The target was an XRE family transcriptional regulator from Burkholderiales, and the binder was a nanobody. The site lay across short helices and their connecting loops, a surface mixing charged side chains with hydrophobic ones.

Target sequence: MTANTTLRNRFGARVRELRKAQTGLSQEAFADKCGFVRSYMGKIETGKANPSLDSIQTIADALGVPVKTLFEEDGAEGAPSVQD

Starting nanobody: DVQLVESGGGSVQAGGSLRLSCAASGRTSSIYEMAWFRQAPGKEREFVVAIDRRDGFTSYADSVKGRFTISVDNAKDTVYLQMNSLKPEDTAVYYCAAVLGSPEFASHYDYWGLGTQVTVSS

Computed backbone of the complex, before any changes:
Amino acid sequence: MTANTTLRNRFGARVRELRKAQTGLSQEAFADKCGFVRSYMGKIETGKANPSLDSIQTIADALGVPVKTLFEEDGAEGAPSVQD
Amino acid sequence: DVQLVESGGGSVQAGGSLRLSCAASGRTSSIYEMAWFRQAPGKEREFVVAIDRRDGFTSYADSVKGRFTISVDNAKDTVYLQMNSLKPEDTAVYYCAAVLGSPEFASHYDYWGLGTQVTVSS
Repeated sequence: MTANTTLRNRFGARVRELRKAQTGLSQEAFADKCGFVRSYMGKIETGKANPSLDSIQTIADALGVPVKTLFEEDGAEGAPSVQD
Repeated sequence: DVQLVESGGGSVQAGGSLRLSCAASGRTSSIYEMAWFRQAPGKEREFVVAIDRRDGFTSYADSVKGRFTISVDNAKDTVYLQMNSLKPEDTAVYYCAAVLGSPEFASHYDYWGLGTQVTVSS
């Protein structure tokens, strides 16, 4: 059990979600687009990797989204947008 | 330099099984990941499966999930591909490949074997 497992899991799930929505590519094809080793992409999406800032930027570029999008939950009701 | 030698290919009836081996030699301590690809006549080479040598993490193509299993024997620098429930569409030359270095700086596989033929008859 590691201190960063929750963030890695959320990030990985977000990457998988955006990969499917924005590119429609398989995990392995997306790894190729990013220039990553395929097992590394698999680890990222399952929360078993700690990607560097450079890797995060590469993922955002390949998805066509700003980096901040990788850390936002989808527009669903999962995160409050207003305190009132 | 790394050399990769595949073995275990052959002919089998649909529903059958084969086990492929890929032995690595040379500067094998630098290998991060080993993988299997396949290429059928007239088609592009396609990814089958990869394994991280250090922790055993595996990534399978959807078309082979549940039927194929990769494993590694680090003492022998060898990966194995157990192929079960084979279908005629699995007919291809199967290539072993390896990438060295870091997962964030490898854009493609650096070393490839010569391939081993798998033929699945209906």

Numbering runs sequentially along each chain, with no antibody scheme applied. All structures and binding effects here were computed, and none was measured.

In the starting model, binder Y32 and E33 (CDR1) and V99 and P103 (CDR3) surrounded target V37. CDR2 gathered around target K43, while framework F37 and F47 lay against target R38. Each mutant was made from the best design so far, the template. Residues below belong to the binder unless marked as the target's.

## Mutant 1: all three CDRs

The combined E33G, A50P and E104N change was predicted to hurt binding. E33 had rested on target V37 and hydrogen-bonded to target S39, A50 had grazed target R38, and E104 had hydrogen-bonded to target Y40, S52 and S55. The mutant could not be placed reliably, so losing the E33 side chain was only one possible cause.

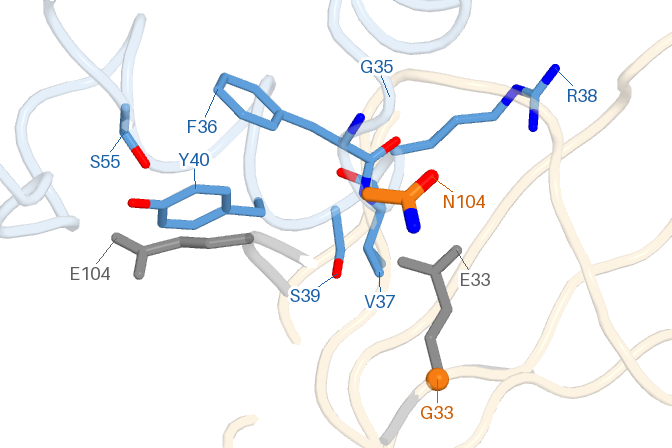
E104N and E33G overlaid on the template's pose near target V37, S39 and Y40, with old side chains gray, new ones orange and target residues blue. These views use one predicted model apiece and draw its polar contacts as dashes; the text counts only contacts that most of the models share.

## Mutant 2: CDR2

The D52R, F57E and S59T substitutions reduced predicted affinity. D52 had formed a salt bridge with target K43, F57 had covered target S39, G42, K43 and K48, and S59 had made only glancing contacts. No dependable pose emerged, but both facing a lysine with arginine and trading an aromatic ring for a carboxylate could be costly.

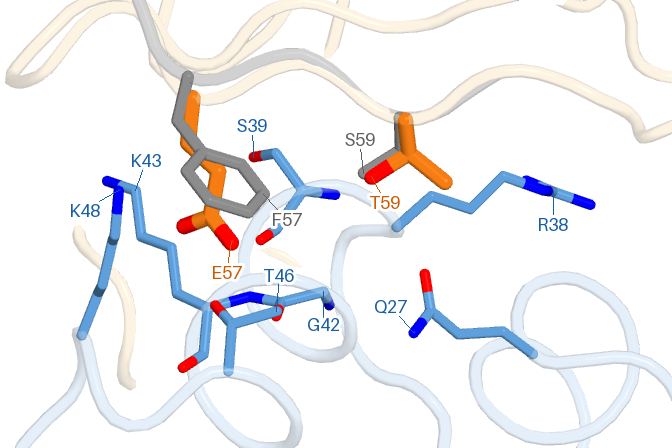
F57E and S59T overlaid on the template's pose, near target Q27, G42, K43 and K48.

## Mutant 3: CDR1 and CDR2

Y32F, D52E and S59T together were computed to be unfavorable. Y32 had leaned on target V37, and D52 had paired with target K43. All three substitutions were conservative, and with the mutant's placement uncertain, the contacts did not explain the loss.

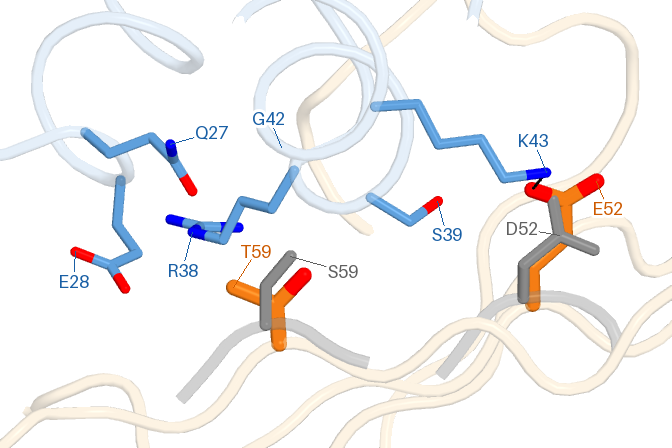
S59T and D52E, with target Q27, R38, S39 and K43.

## Mutant 4: CDR2 and CDR3

The A50E, E104V and Y109E change hurt modelled binding. A50 and Y109 had both been at the fringe of target R38, and offering that arginine acidic partners yielded no trustworthy pose. Valine also could not reproduce the side-chain hydrogen bonds of E104, which may have contributed.

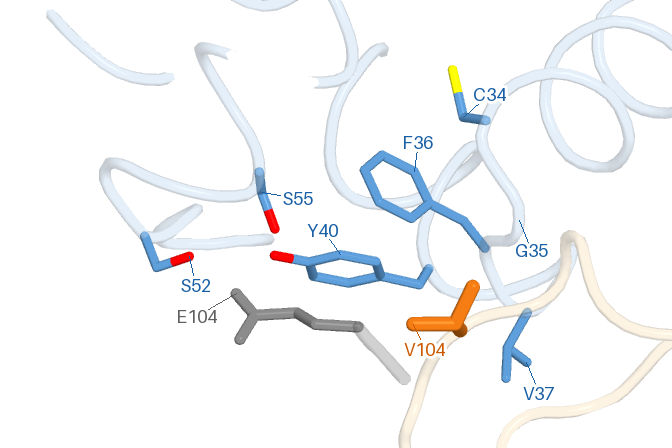
E104V superposed on the template's pose, near target Y40, S52 and S55.

## Mutant 5: all three CDRs

The Y32I, D55I and E104D substitutions lowered expected affinity. They removed a ring from target V37, took a salt-bridge partner from target K43, and shortened the side chain reaching target Y40, S52 and S55. The new contacts were unresolved, and any of the three could have mattered.

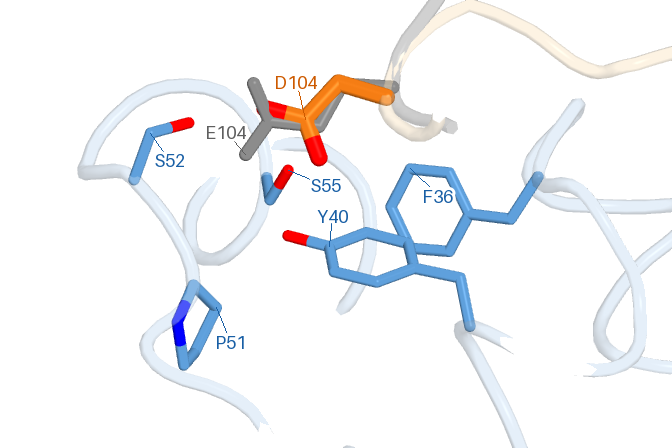
E104D overlaid on the template's pose, beside target Y40, S52 and S55.

## Mutant 6: position 59

S59T alone had essentially no predicted effect. Threonine, like serine, only brushed target Q27, R38, S39 and G42, so the extra methyl group apparently added little. The starting design remained the template.

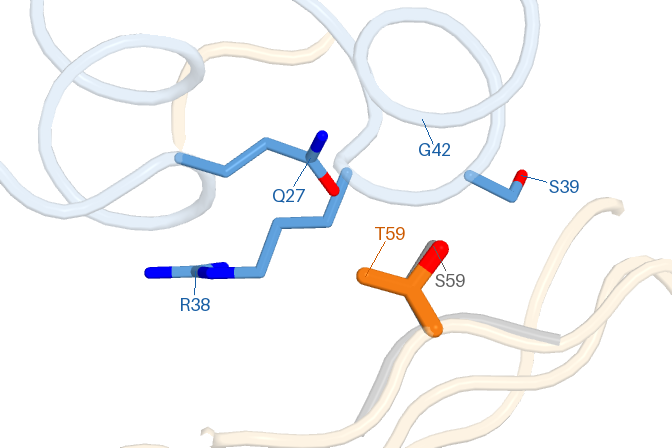
S59T among target Q27, R38, S39 and G42.

## Mutant 7: position 103

The P103S change was predicted to help binding. Proline had sat against target V37 and Y40, with a main-chain hydrogen bond to that valine. Serine scarcely reached target V37, but its CDR3 neighbours rearranged their contacts. E104 took over the backbone bond, giving up its hydrogen bonds to target Y40, S52 and S55. F105 settled on target F36, and A106 bonded backbone to backbone with target G35.

Removing the proline ring probably freed the loop to lie along the target's exposed main chain. This mutant became the template.

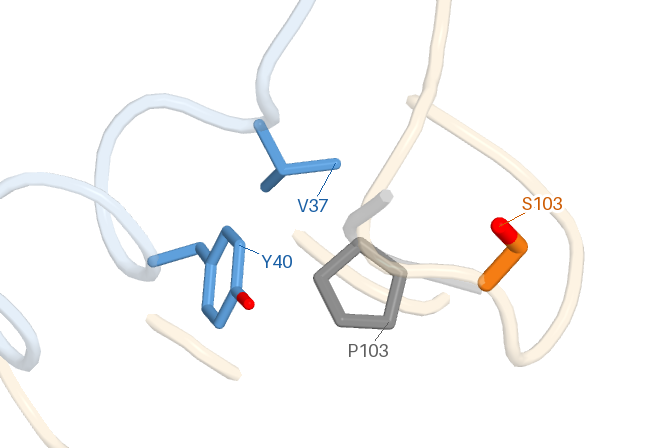
P103S beside target V37 and Y40.

## Mutant 8: position 55

The D55N substitution reduced computed affinity. Aspartate had formed a salt bridge with target K43, and the mutant had no reliable pose. Because asparagine is nearly the same size but neutral, the missing charge was the likely cause.

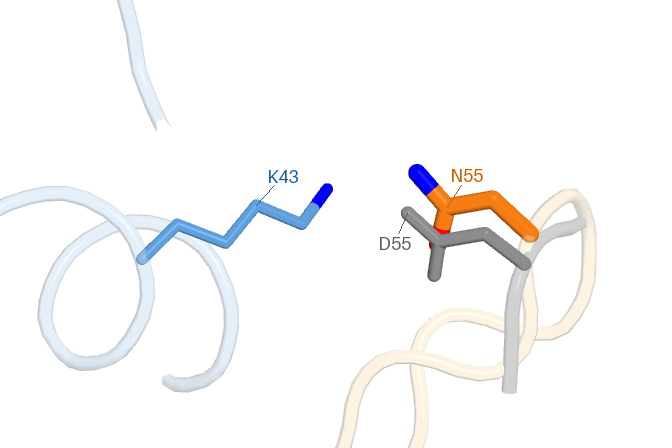
D55N with target K43.

## Mutant 9: CDR2 and CDR3

S59V, E104D and A106S together were strongly favorable in the prediction. Where serine had only skimmed the surface, V59 packed against target R38 and S39. D104 kept the backbone bond to target V37 and the contact with target Y40, and S106 kept the backbone bond to target G35. The valine's packing was the visible difference, although its share of the gain was not isolated here. All three entered the template.

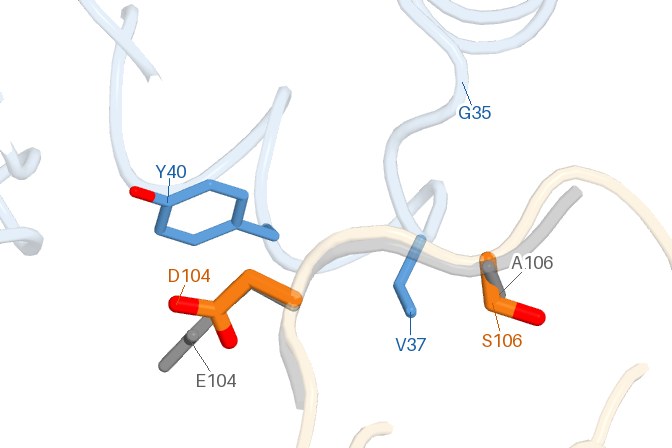
E104D and A106S, with target G35, V37 and Y40.

## Mutant 10: CDR2 and CDR3

The D55N, S106R and Y109L change badly hurt predicted binding. In the template, D55 had paired with target K43, S106 had bonded to target G35, and Y109 had lain on target R38. No convincing pose was found. D55N had already been harmful alone, and the bulky arginine or the lost ring may have added to it.

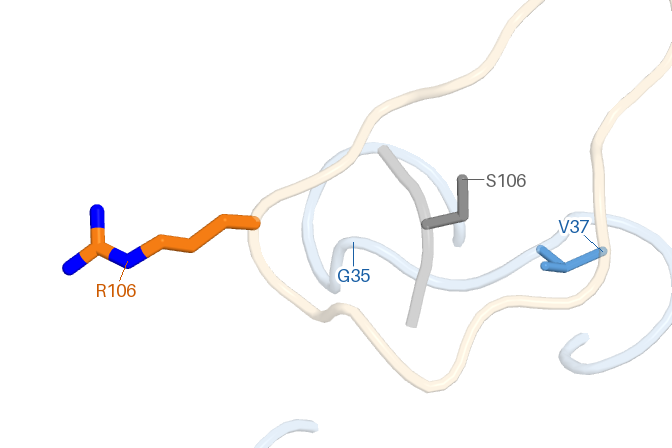
S106R superposed on the template's pose, near target G35 and V37.

## Mutant 11: position 59

The V59T substitution reduced modelled affinity. Threonine stayed against target R38 and gained a hydrogen bond to target Q27, but lost the packing on target S39. As the two side chains are nearly the same shape, this spot seemed to prefer a methyl to a hydroxyl, which is costlier to strip of water. That also fitted threonine's earlier failure to improve on serine.

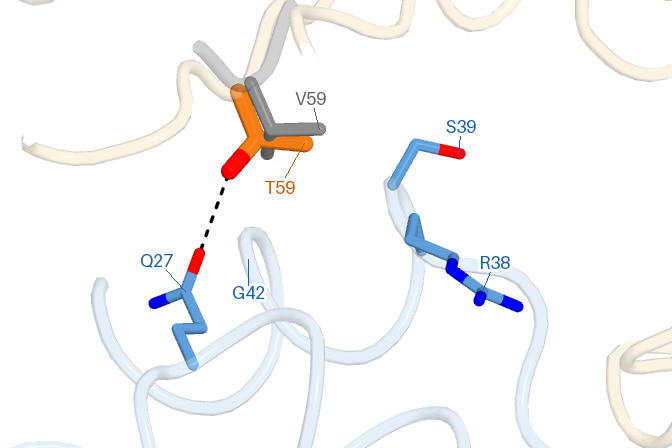
V59T among target Q27, R38, S39 and G42.

## Mutant 12: CDR3

V99Y, D104E and S106T together were computed to be highly favorable. V99 had by now only grazed target V37, whereas tyrosine packed against it. The restored E104 made the same contacts as aspartate, and T106 bonded to the backbone of target V37 as well as G35. Nearby, Y109 went from packing on target R38 to hydrogen-bonding with it, and F105 left target T58.

A closer fit around target V37 plausibly explained the gain, though no single substitution could be credited. This became the new template.

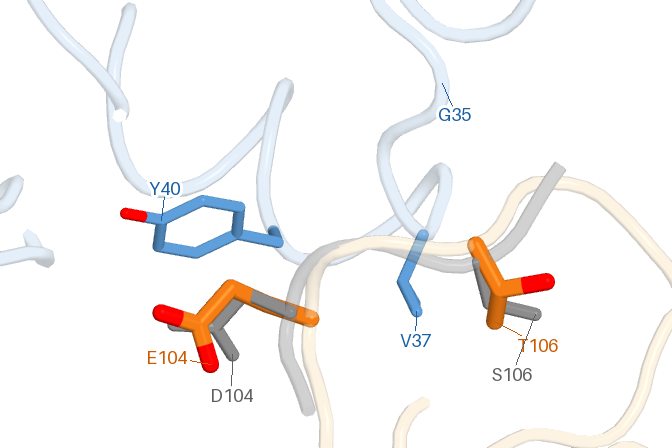
D104E and S106T beside target G35, V37 and Y40.

## Mutant 13: position 106

The T106W change was expected to hurt binding. Tryptophan kept the backbone bond to target G35, bonded to the main chain of target F36, and lay across target F36 and V37, while F105 regained target T58. However, the backbone bond from position 106 to target V37 disappeared, and S107 lost its hold on target D32 and G35. The large ring seemed to make its contacts at the expense of the loop's fit.

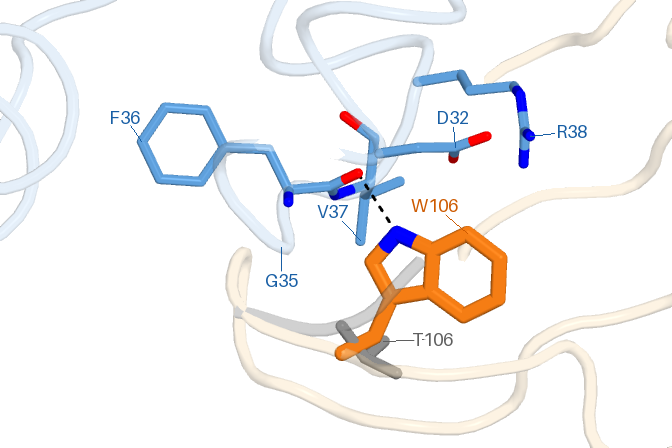
T106W with target D32, G35, F36 and V37.

## Mutant 14: position 55

The D55G substitution sharply reduced predicted affinity. The salt bridge to target K43 vanished, glycine made no lasting contact, and S107 lost its hydrogen bond to target D32. R54 no longer sat near the like charge of target K43, but any relief was evidently too small. As with D55N, the result pointed to a need for the carboxylate, and glycine may also have loosened CDR2.

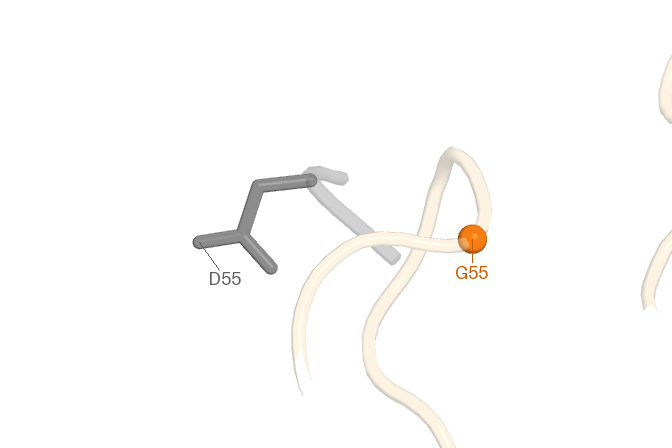
D55G with the old binder laid onto the new pose, and no target residue near enough to draw.

## Mutant 15: CDR1 and CDR3

E33Q, E104I and T106W together were very unfavorable in the calculation. E33 had hydrogen-bonded to target S39, while E104 and T106 had held the target's backbone at V37 and G35. The mutant's pose was uncertain. T106W had been detrimental by itself, but the cost of replacing either glutamate could not be separated out.

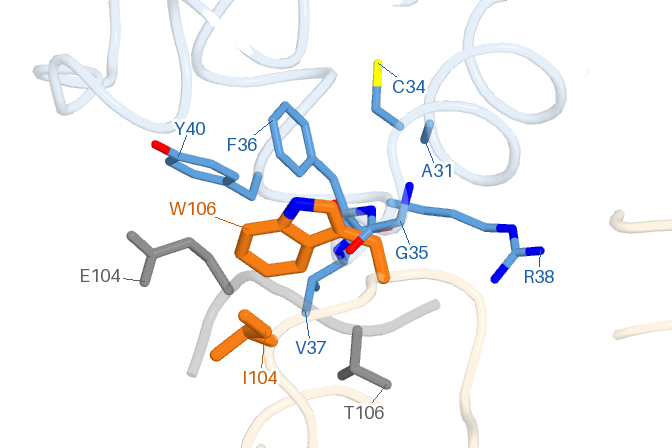
T106W and E104I overlaid on the template's pose, near target G35, F36, V37 and Y40.

## Mutant 16: CDR2 and CDR3

The D52E, E104G and Y109D change greatly hurt computed binding. It lengthened a partner of target K43, deleted the side chain lying on target Y40, and replaced the tyrosine bonded to target R38. Without a credible pose the cause stayed open, though glycine may have made CDR3 too flexible.

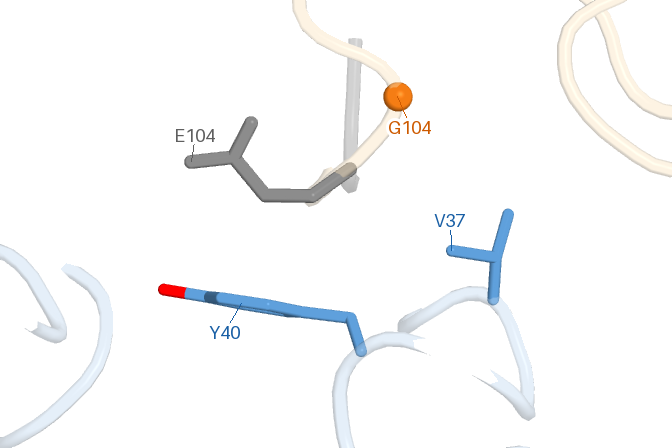
E104G beside target V37 and Y40.

## Mutant 17: CDR2 and CDR3

The D52E, V59W and F105Y substitutions steeply lowered expected affinity. D52 had paired with target K43, V59 had fitted against target R38 and S39, and F105 against target F36 and S55. Every replacement was larger, so crowding was a reasonable guess, but no reliable pose was available to support it.

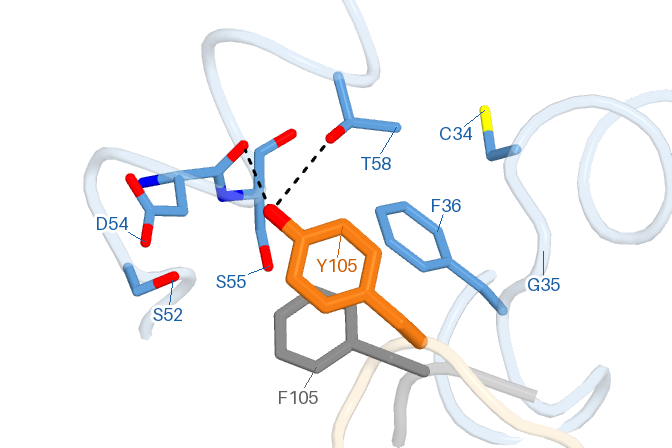
F105Y with target F36, S52, S55 and T58.

## Mutant 18: CDR2 and CDR3

F57T, E104L and F105H together were predicted to be strongly unfavorable. T57 still touched target G42 and K43, but exchanged packing on target K48 for a hydrogen bond. L104 preserved the glutamate's contacts, while H105 kept target F36 and lost target S55. V59 shifted from target R38 and S39 to target Q27 and E28, and Y32 gained a hydrogen bond to target K43 as R54 drew away from that lysine. The new polar contacts apparently did not repay the loss of the phenyl rings and the altered packing.

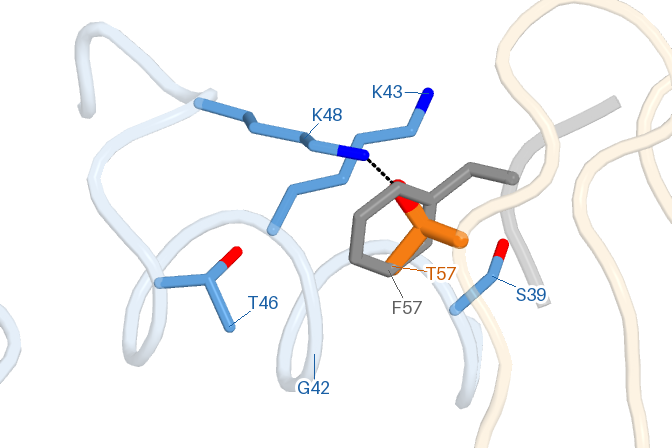
F57T among target G42, K43, T46 and K48.

## What the target wants

The best design was mutant 12, which carried S59V, V99Y, P103S and A106T. It was predicted to bind far better than the start, with a confidently modelled interface.

Final nanobody: DVQLVESGGGSVQAGGSLRLSCAASGRTSSIYEMAWFRQAPGKEREFVVAIDRRDGFTVYADSVKGRFTISVDNAKDTVYLQMNSLKPEDTAVYYCAAYLGSSEFTSHYDYWGLGTQVTVSS

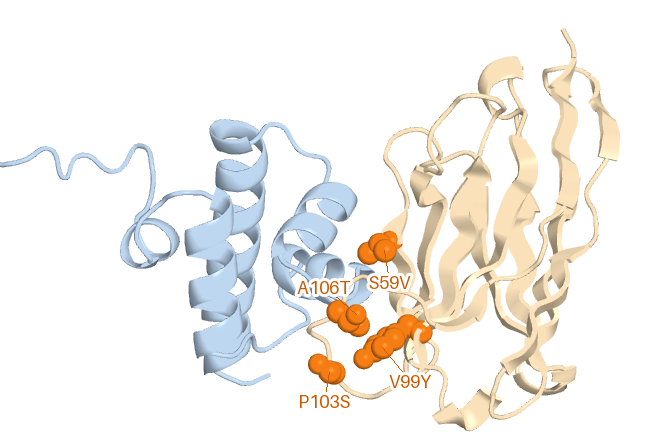
The whole final complex, with the target pale blue, the binder pale orange and side chains that differ from the start as orange spheres.

The predictions favored a CDR3 running along target G35 to V37, held by main-chain hydrogen bonds from positions 104 and 106. That meant serine over proline at 103 and threonine over tryptophan at 106, while either acidic residue at 104 could rest on target Y40. Aromatic rings flanked this stretch, with Y32 and Y99 on target V37 and F105 on target F36. E33, S107 and Y109 hydrogen-bonded to target S39, D32 and R38, respectively, although neither these residues nor those rings were tested singly.

In CDR2, the favored design set D52 and D55 against target K43, F57 across target G42, K43 and K48, and a compact, nonpolar V59 on target R38 and S39. Single substitutions gave the clearest support to the charge at 55 and the valine at 59. The predictions argued against neutralizing D55, making 59 polar or putting a bulky residue at 106, and more tentatively against altering D52 or giving up the rings at 57, 105 and 109.